# A helical minibinder against integration host factor subunit beta

The starting design was a helical minibinder of 91 residues, modelled against integration host factor subunit beta from Alphaproteobacteria.

Target sequence: MIKSELVQKLADENPNLFHRDIERLVSIVFDEIGAALQRGDRVELRGFGAFSVKHRPARVGRNPRTGDPVPIDEKFSPFFKPGKELRDRLNGVAKPTTPRAKSKK

Starting binder sequence: SARETLVVMTRTVAQMMPPRERKLWLKLAEIIKNVKSREEFIEEVGRLRLEVNRKAEEHPEEGEDYVPLMNNIHAFSVAMLRIFEEEAANQ

Here is the predicted structure of the unmutated complex.
Amino acid sequence: MIKSELVQKLADENPNLFHRDIERLVSIVFDEIGAALQRGDRVELRGFGAFSVKHRPARVGRNPRTGDPVPIDEKFSPFFKPGKELRDRLNGVAKPTTPRAKSKK
Amino acid sequence: SARETLVVMTRTVAQMMPPRERKLWLKLAEIIKNVKSREEFIEEVGRLRLEVNRKAEEHPEEGEDYVPLMNNIHAFSVAMLRIFEEEAANQ
């Protein structure tokens, strides 16, 4: 989908939304998608962690019904690694009591 | 509001997606609509991204379909974090 088409669709379907908000948010999203593609397969977001693309090389698999060799093209799969802060929140490591953060004395 | 606009935008994208991605997109829209803080947003989107990890690992033949989804979740997260920064600046 082209950026201008999404802007127009949102504006047409939602006359109560400010066009400036639609344009700004669509631009933020499209710019970030483009920047991530230019950086390759690893994207870092502060506070969240990073995602990367795993490369699965081309190989020869088997048809499960016949056992015949079947070429399998290379594949790219996403993988998200949460950052330390997020892992701690999801695992419940952050405790209700304040950790002792004192340096000496 | 900018948050309402991002919710609508996310829902509009969901309608354009295949059914397996549509559910994940609608989850993202509900997160954006309902979270009360930046920390809650990070937590809920983190859970969503881990769900994408599991689906990609369970269905390696579908992994390419999930790469655009993960990139899009990132991009929408950037937009939402920008909205939180603006809300905080206006407080």

All structures and effects on binding described here were computed predictions, plausible perhaps, but never measured.

The binder's first helix lay against the target's N-terminal helices. Its third helix ran past target Phe48, Phe80 and Leu90, while its fourth spanned the target's helical face around Val29 and the strands bearing Phe51 and Pro78. Each variant of the binder was compared with the template, meaning the best design up to that point.

## The target's strands and flanking helices

Where p.Met70Val was made, predicted affinity slipped. Binder Met70, in helix 4, had rested against target Phe51, Pro78 and Phe80, and the variant could not be placed reliably. A short, branched valine probably could not reach among these rings as flexible methionine had.

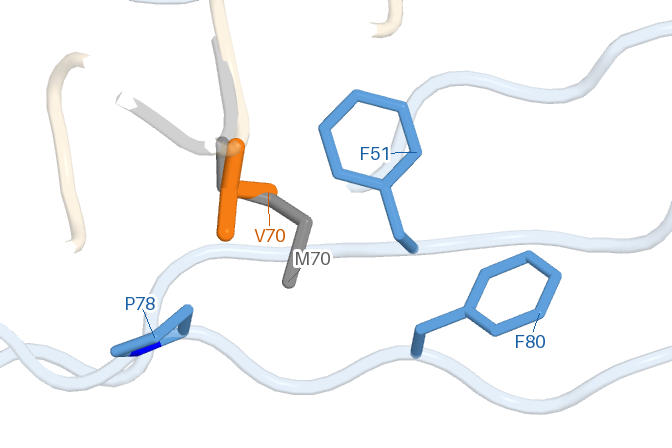
The p.Met70Val site, with the old side chain gray, the new one orange, and target Phe51, Pro78 and Phe80 blue. Dashes in these pictures mark polar contacts in a single prediction; some don't hold up in repeat predictions, and the text doesn't count them.

In the mutant carrying p.Val8Ala and p.Asn53Ser, modelled binding was diminished. Binder Val8 had leaned on target Leu17, while binder Asn53 had met target Phe79 and Phe80 and hydrogen-bonded to the latter's backbone. Both smaller replacements only grazed the target, so either could have been responsible.

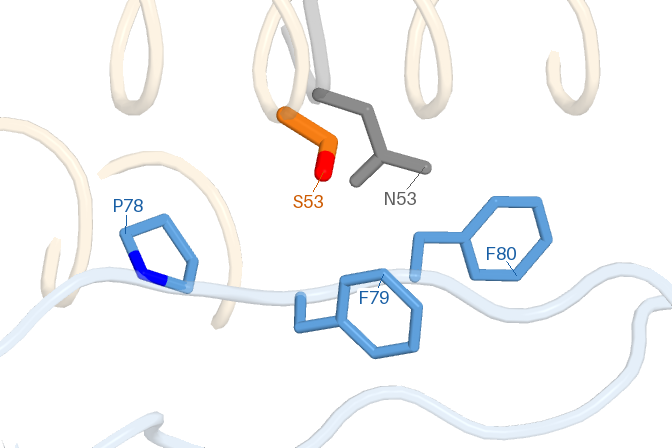
The p.Asn53Ser site beside target Pro78, Phe79 and Phe80.

The verdict on p.Glu39Trp with p.Glu43Phe was poorer predicted binding. In helix 3, binder Glu39 had brushed target Arg89, and binder Glu43 had formed a salt bridge with that arginine and touched target Leu90. No dependable arrangement emerged with the two aromatic rings, leaving added bulk and lost charge as possible causes.

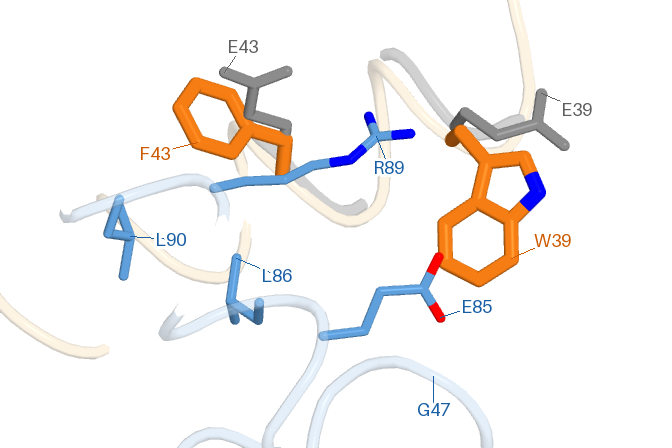
The p.Glu39Trp and p.Glu43Phe sites near target Leu86, Arg89 and Leu90.

The p.Val67Ile variant was expected to bind on par with the template and was not retained. Isoleucine kept the valine's contacts with target Val53, Ser77 and Pro78 and added target Phe76. Binder Glu64, however, lost touch with target Lys75, perhaps offsetting the gain.

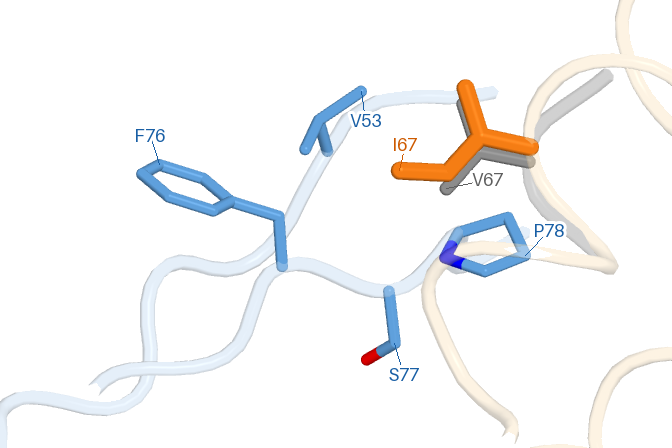
The p.Val67Ile site with target Val53, Phe76, Ser77 and Pro78.

For p.Glu43Leu with p.Asn71Arg, the computed outcome was a far tighter binder, which became the template. Binder Leu43 gave up the salt bridge but still lay against target Arg89 and Leu90. In helix 4, binder Arg71 kept the asparagine's contacts with target Ile33 and Phe51, extended to target Ala36 and Leu37, and formed a salt bridge with target Asp41. Arginine's long stem and charged tip seemed suited to a nonpolar patch with an acidic rim, although neither substitution was tested alone. Elsewhere, packing on target Leu45 and Phe48 increased, and binder Glu64 parted from target Lys75.

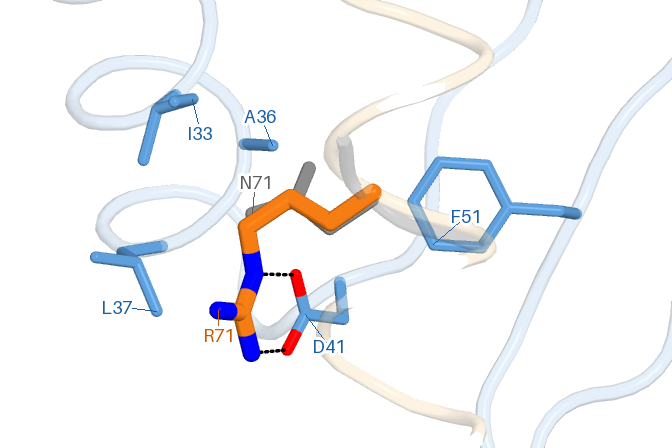
The p.Asn71Arg site among target Ile33, Ala36, Leu37, Asp41 and Phe51.

## The target's helical face and adjoining strands

Where p.Glu57Ala and p.Phe76Ala were made, predicted affinity fell steeply, and the binder's position became uncertain. Binder Glu57 had made no lasting target contact in the template, whereas binder Phe76 had covered target Val29. Removal of that ring was the more obvious explanation, but the pairing left it unproven.

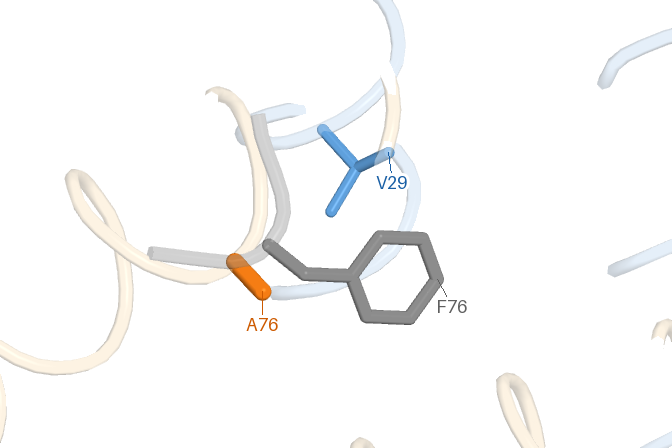
The p.Phe76Ala site beside target Val29, with the variant overlaid on the template's pose.

The mutant combining p.Asn53Glu and p.Arg71Ile showed reduced binding in the model. Binder Glu53 touched only target Phe79, without the hydrogen bond to the target backbone. Binder Ile71 retained target Ile33 and Phe51 but lost Ala36, Leu37 and the bridge to Asp41. Two polar anchors thus disappeared together, and both may have mattered.

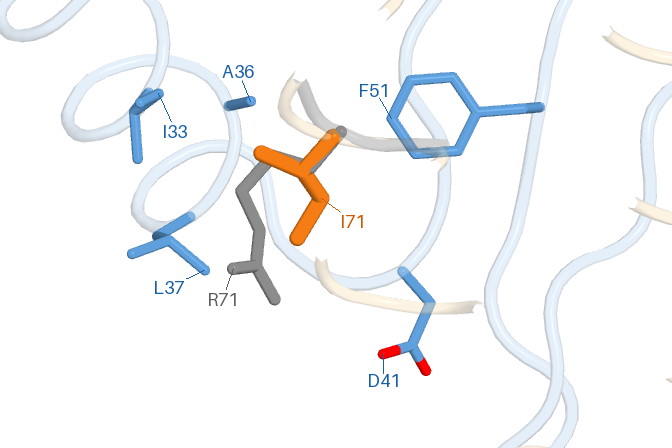
The p.Arg71Ile site with target Ile33, Ala36, Leu37, Asp41 and Phe51.

The conclusion on p.Gly63Glu with p.Arg82Ile was much poorer predicted binding. Toward opposite ends of helix 4, binder Gly63 had skimmed target residues 76 to 78, and binder Arg82 had rested on target Ile28. Glutamate may have crowded the strand, or isoleucine lacked reach, but there was no trustworthy complex from which to judge.

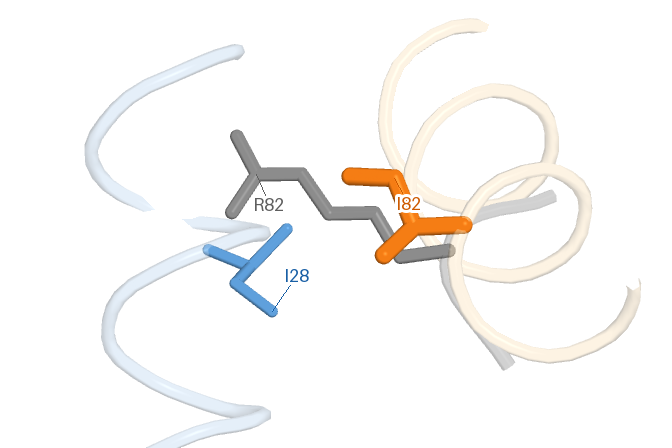
The p.Arg82Ile site beside target Ile28, with the variant overlaid on the template's pose.

The p.Met9Leu variant was expected to bind more weakly than the template. From helix 1, binder Met9 had reached target Leu10, Leu25, Val26 and Val29. Leucine gained target Leu6 but relinquished Leu25 and Val29, suggesting that this hydrophobic pocket favored a longer, unbranched chain.

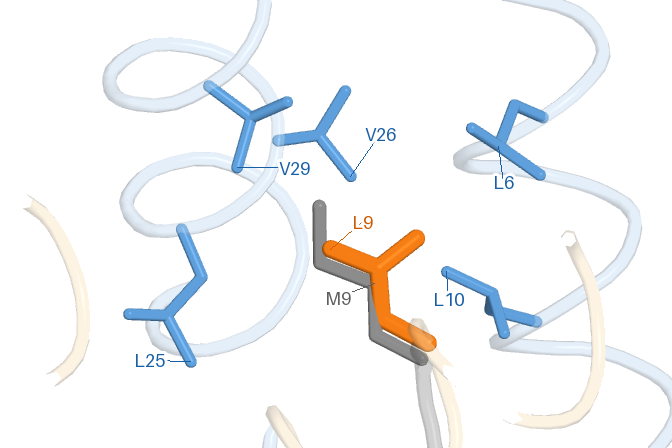
The p.Met9Leu site among target Leu6, Leu10, Leu25, Val26 and Val29.

## The binder's fourth and second helices

For p.Val67Ile, now made alongside binder Leu43 and Arg71, the computed outcome was a tighter binder, and it became the template. The extra methylene again brought target Phe76 within reach. This time the contact with target Lys75 was already absent and nothing else was lost, which may explain why the same substitution fared differently.

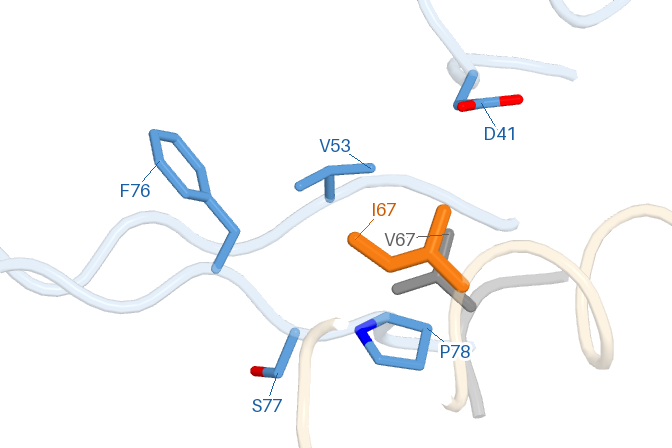
The p.Val67Ile site with target Asp41, Val53, Phe76, Ser77 and Pro78.

Where p.Val78Arg was made, modelled affinity declined. Binder Arg78 preserved the valine's packing against target Glu32 and Leu45 and even added a salt bridge to that glutamate. The contacts did not explain the decline, though the cost of stripping water from a charge can outweigh an ion pair.

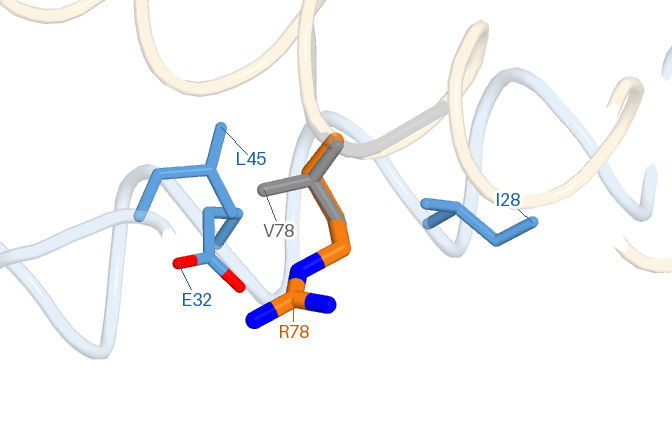
The p.Val78Arg site near target Ile28, Glu32 and Leu45.

In the mutant bearing p.Glu21Gln and p.Trp25Met, predicted binding was enhanced, and both substitutions joined the template. These helix 2 positions had no persistent target contact before or after, and binder Ile42 lost its contact with target Gly47. The interface offered no explanation for the gain.

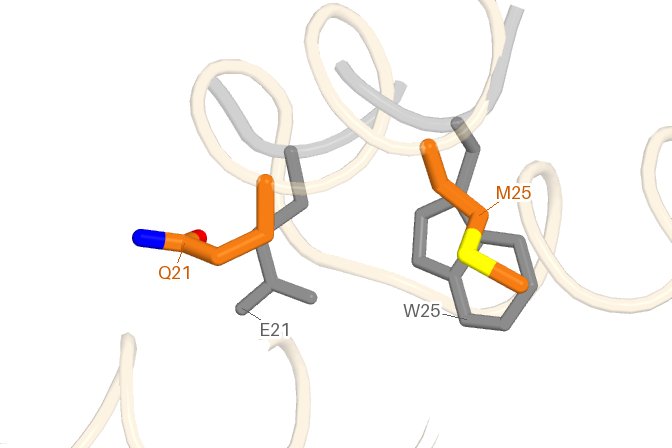
The p.Glu21Gln and p.Trp25Met sites, with no target residue near enough to be drawn.

## Around target Phe48 and Phe80

The verdict on p.Ile42Val with p.Tyr66Val was far poorer computed binding. Binder Val42 still met target Phe48 but no longer Leu86, and binder Glu39 lost a backbone hydrogen bond with target Arg89. Binder Val66 touched target Pro78, as the tyrosine had. Shrinking either side chain may have loosened the packing.

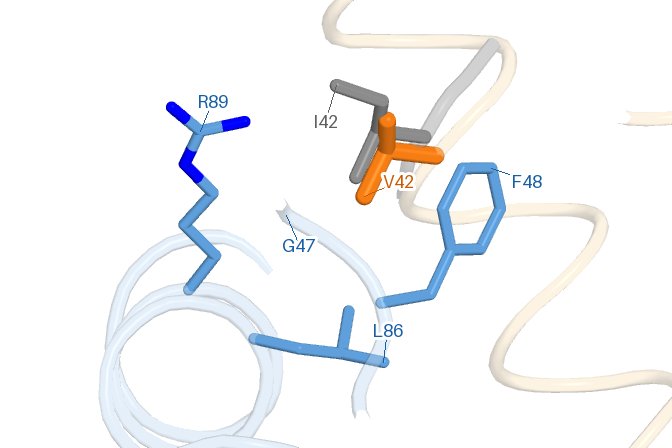
The p.Ile42Val site with target Gly47, Phe48, Leu86 and Arg89.

The variant with p.Arg49Met and p.Arg71Ile was expected to bind much more weakly than the template. Binder Met49 kept target Phe80 and added Leu45, while binder Ile71 held the arginine's nonpolar contacts but could not pair with target Asp41. Binder Val78 and Leu81 both lost target Leu45, and Leu81 also left target Phe48. The missing salt bridge was common to both Ile71 variants, which implicated it without isolating it.

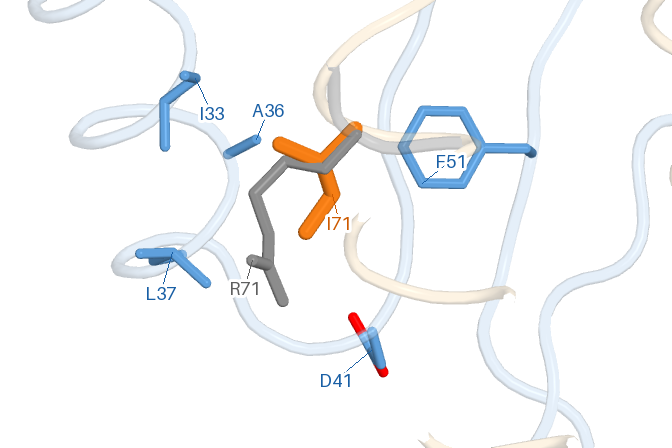
The p.Arg71Ile site facing target Ile33, Ala36, Leu37, Asp41 and Phe51.

## The target's N-terminal helices and Pro78 strand

For p.Thr5Ile with p.Ile42Leu, the predicted outcome was a far looser binder, with no well-defined placement. Binder Thr5 had nestled among target Leu17, Asp21, Ile22 and Leu25, and binder Ile42 against target Phe48 and Leu86. Both replacements were hydrophobic, so shape or the loss of threonine's hydroxyl may have been at issue.

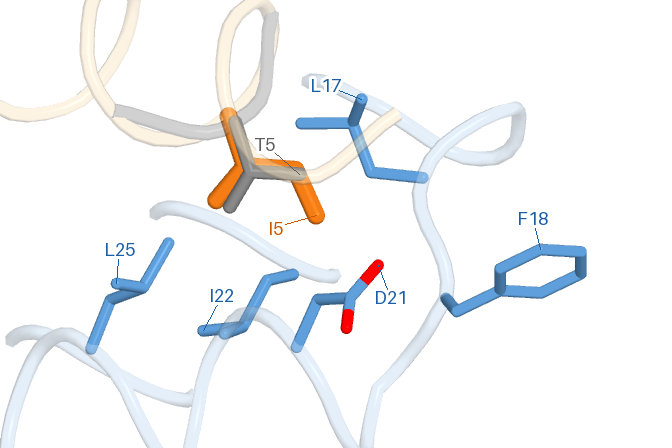
The p.Thr5Ile site near target Leu17, Asp21, Ile22 and Leu25, with the variant overlaid on the template's pose.

Where p.Ala56Leu and p.Glu64Phe were made, modelled affinity dropped sharply. Binder Leu56 added target Ser77 to the alanine's contact with Pro78. Binder Phe64 still touched target Phe76, but their backbones no longer shared a hydrogen bond. Helix 3 also shed contacts with target Phe48, Leu86 and Arg89, as though the added bulk had shifted the binder.

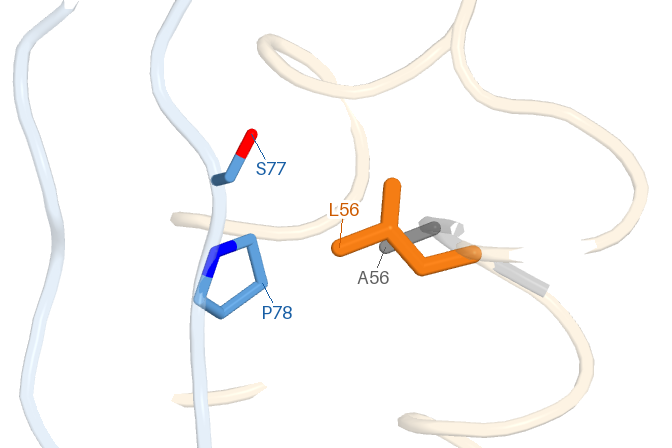
The p.Ala56Leu site beside target Ser77 and Pro78.

In the p.Ala75Trp mutant, predicted binding was greatly diminished, and no convincing complex was obtained. Binder Ala75 had fitted against target Val29, Glu32 and Ile33, where the two helices probably left room for a methyl group but not an indole ring.

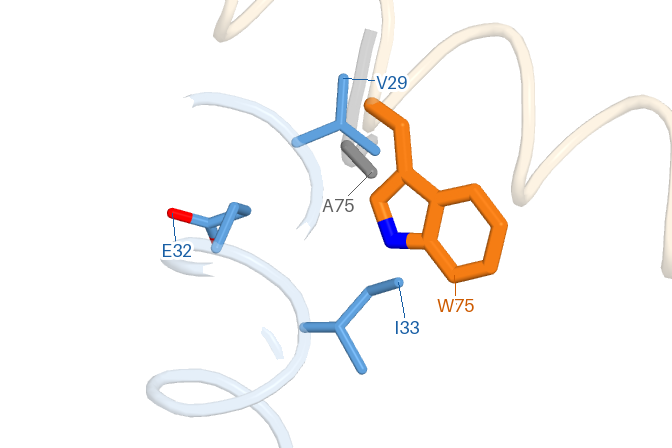
The p.Ala75Trp site with target Val29, Glu32 and Ile33.

## The interface as a whole

The best design carried p.Glu21Gln, p.Trp25Met, p.Glu43Leu, p.Val67Ile and p.Asn71Arg. It was predicted to bind far better than the starting design, through a confidently modelled interface.

Final binder sequence: SARETLVVMTRTVAQMMPPRQRKLMLKLAEIIKNVKSREEFILEVGRLRLEVNRKAEEHPEEGEDYIPLMRNIHAFSVAMLRIFEEEAANQ

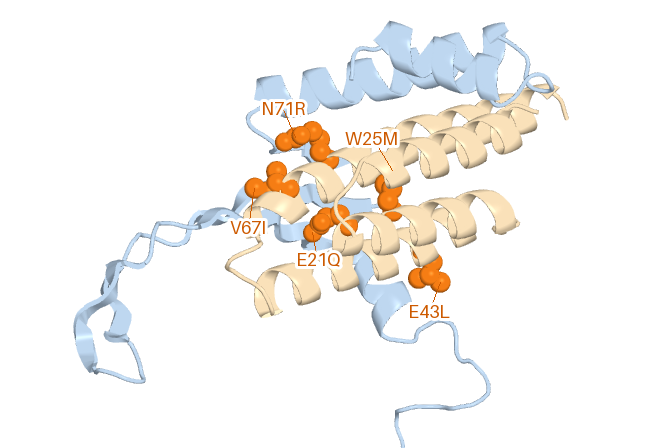
The whole final complex, with the target pale blue, the binder pale orange and the side chains that differ from the start as orange spheres.

The predictions favored closely fitted nonpolar side chains. Against the target's helices, these were the binder's flexible Met9, its small Ala75 and probably its aromatic Phe76. Against the strands, they were binder Met70, Ile67 in the later template, and probably Ile42. The favored polar anchors, both inferred from paired substitutions, were binder Asn53 at the backbone of target Phe80, and binder Arg71, introduced with Leu43, reaching across nonpolar surface to target Asp41.

The predictions disfavored branched replacements for the two interface methionines, bulk at binder position 75, arginine at 78, and the joint enlargement of 56 and 64. Overall, they favored side chains that extended the interface while preserving its existing fit, and an added salt bridge or hydrophobic group was not sufficient in itself.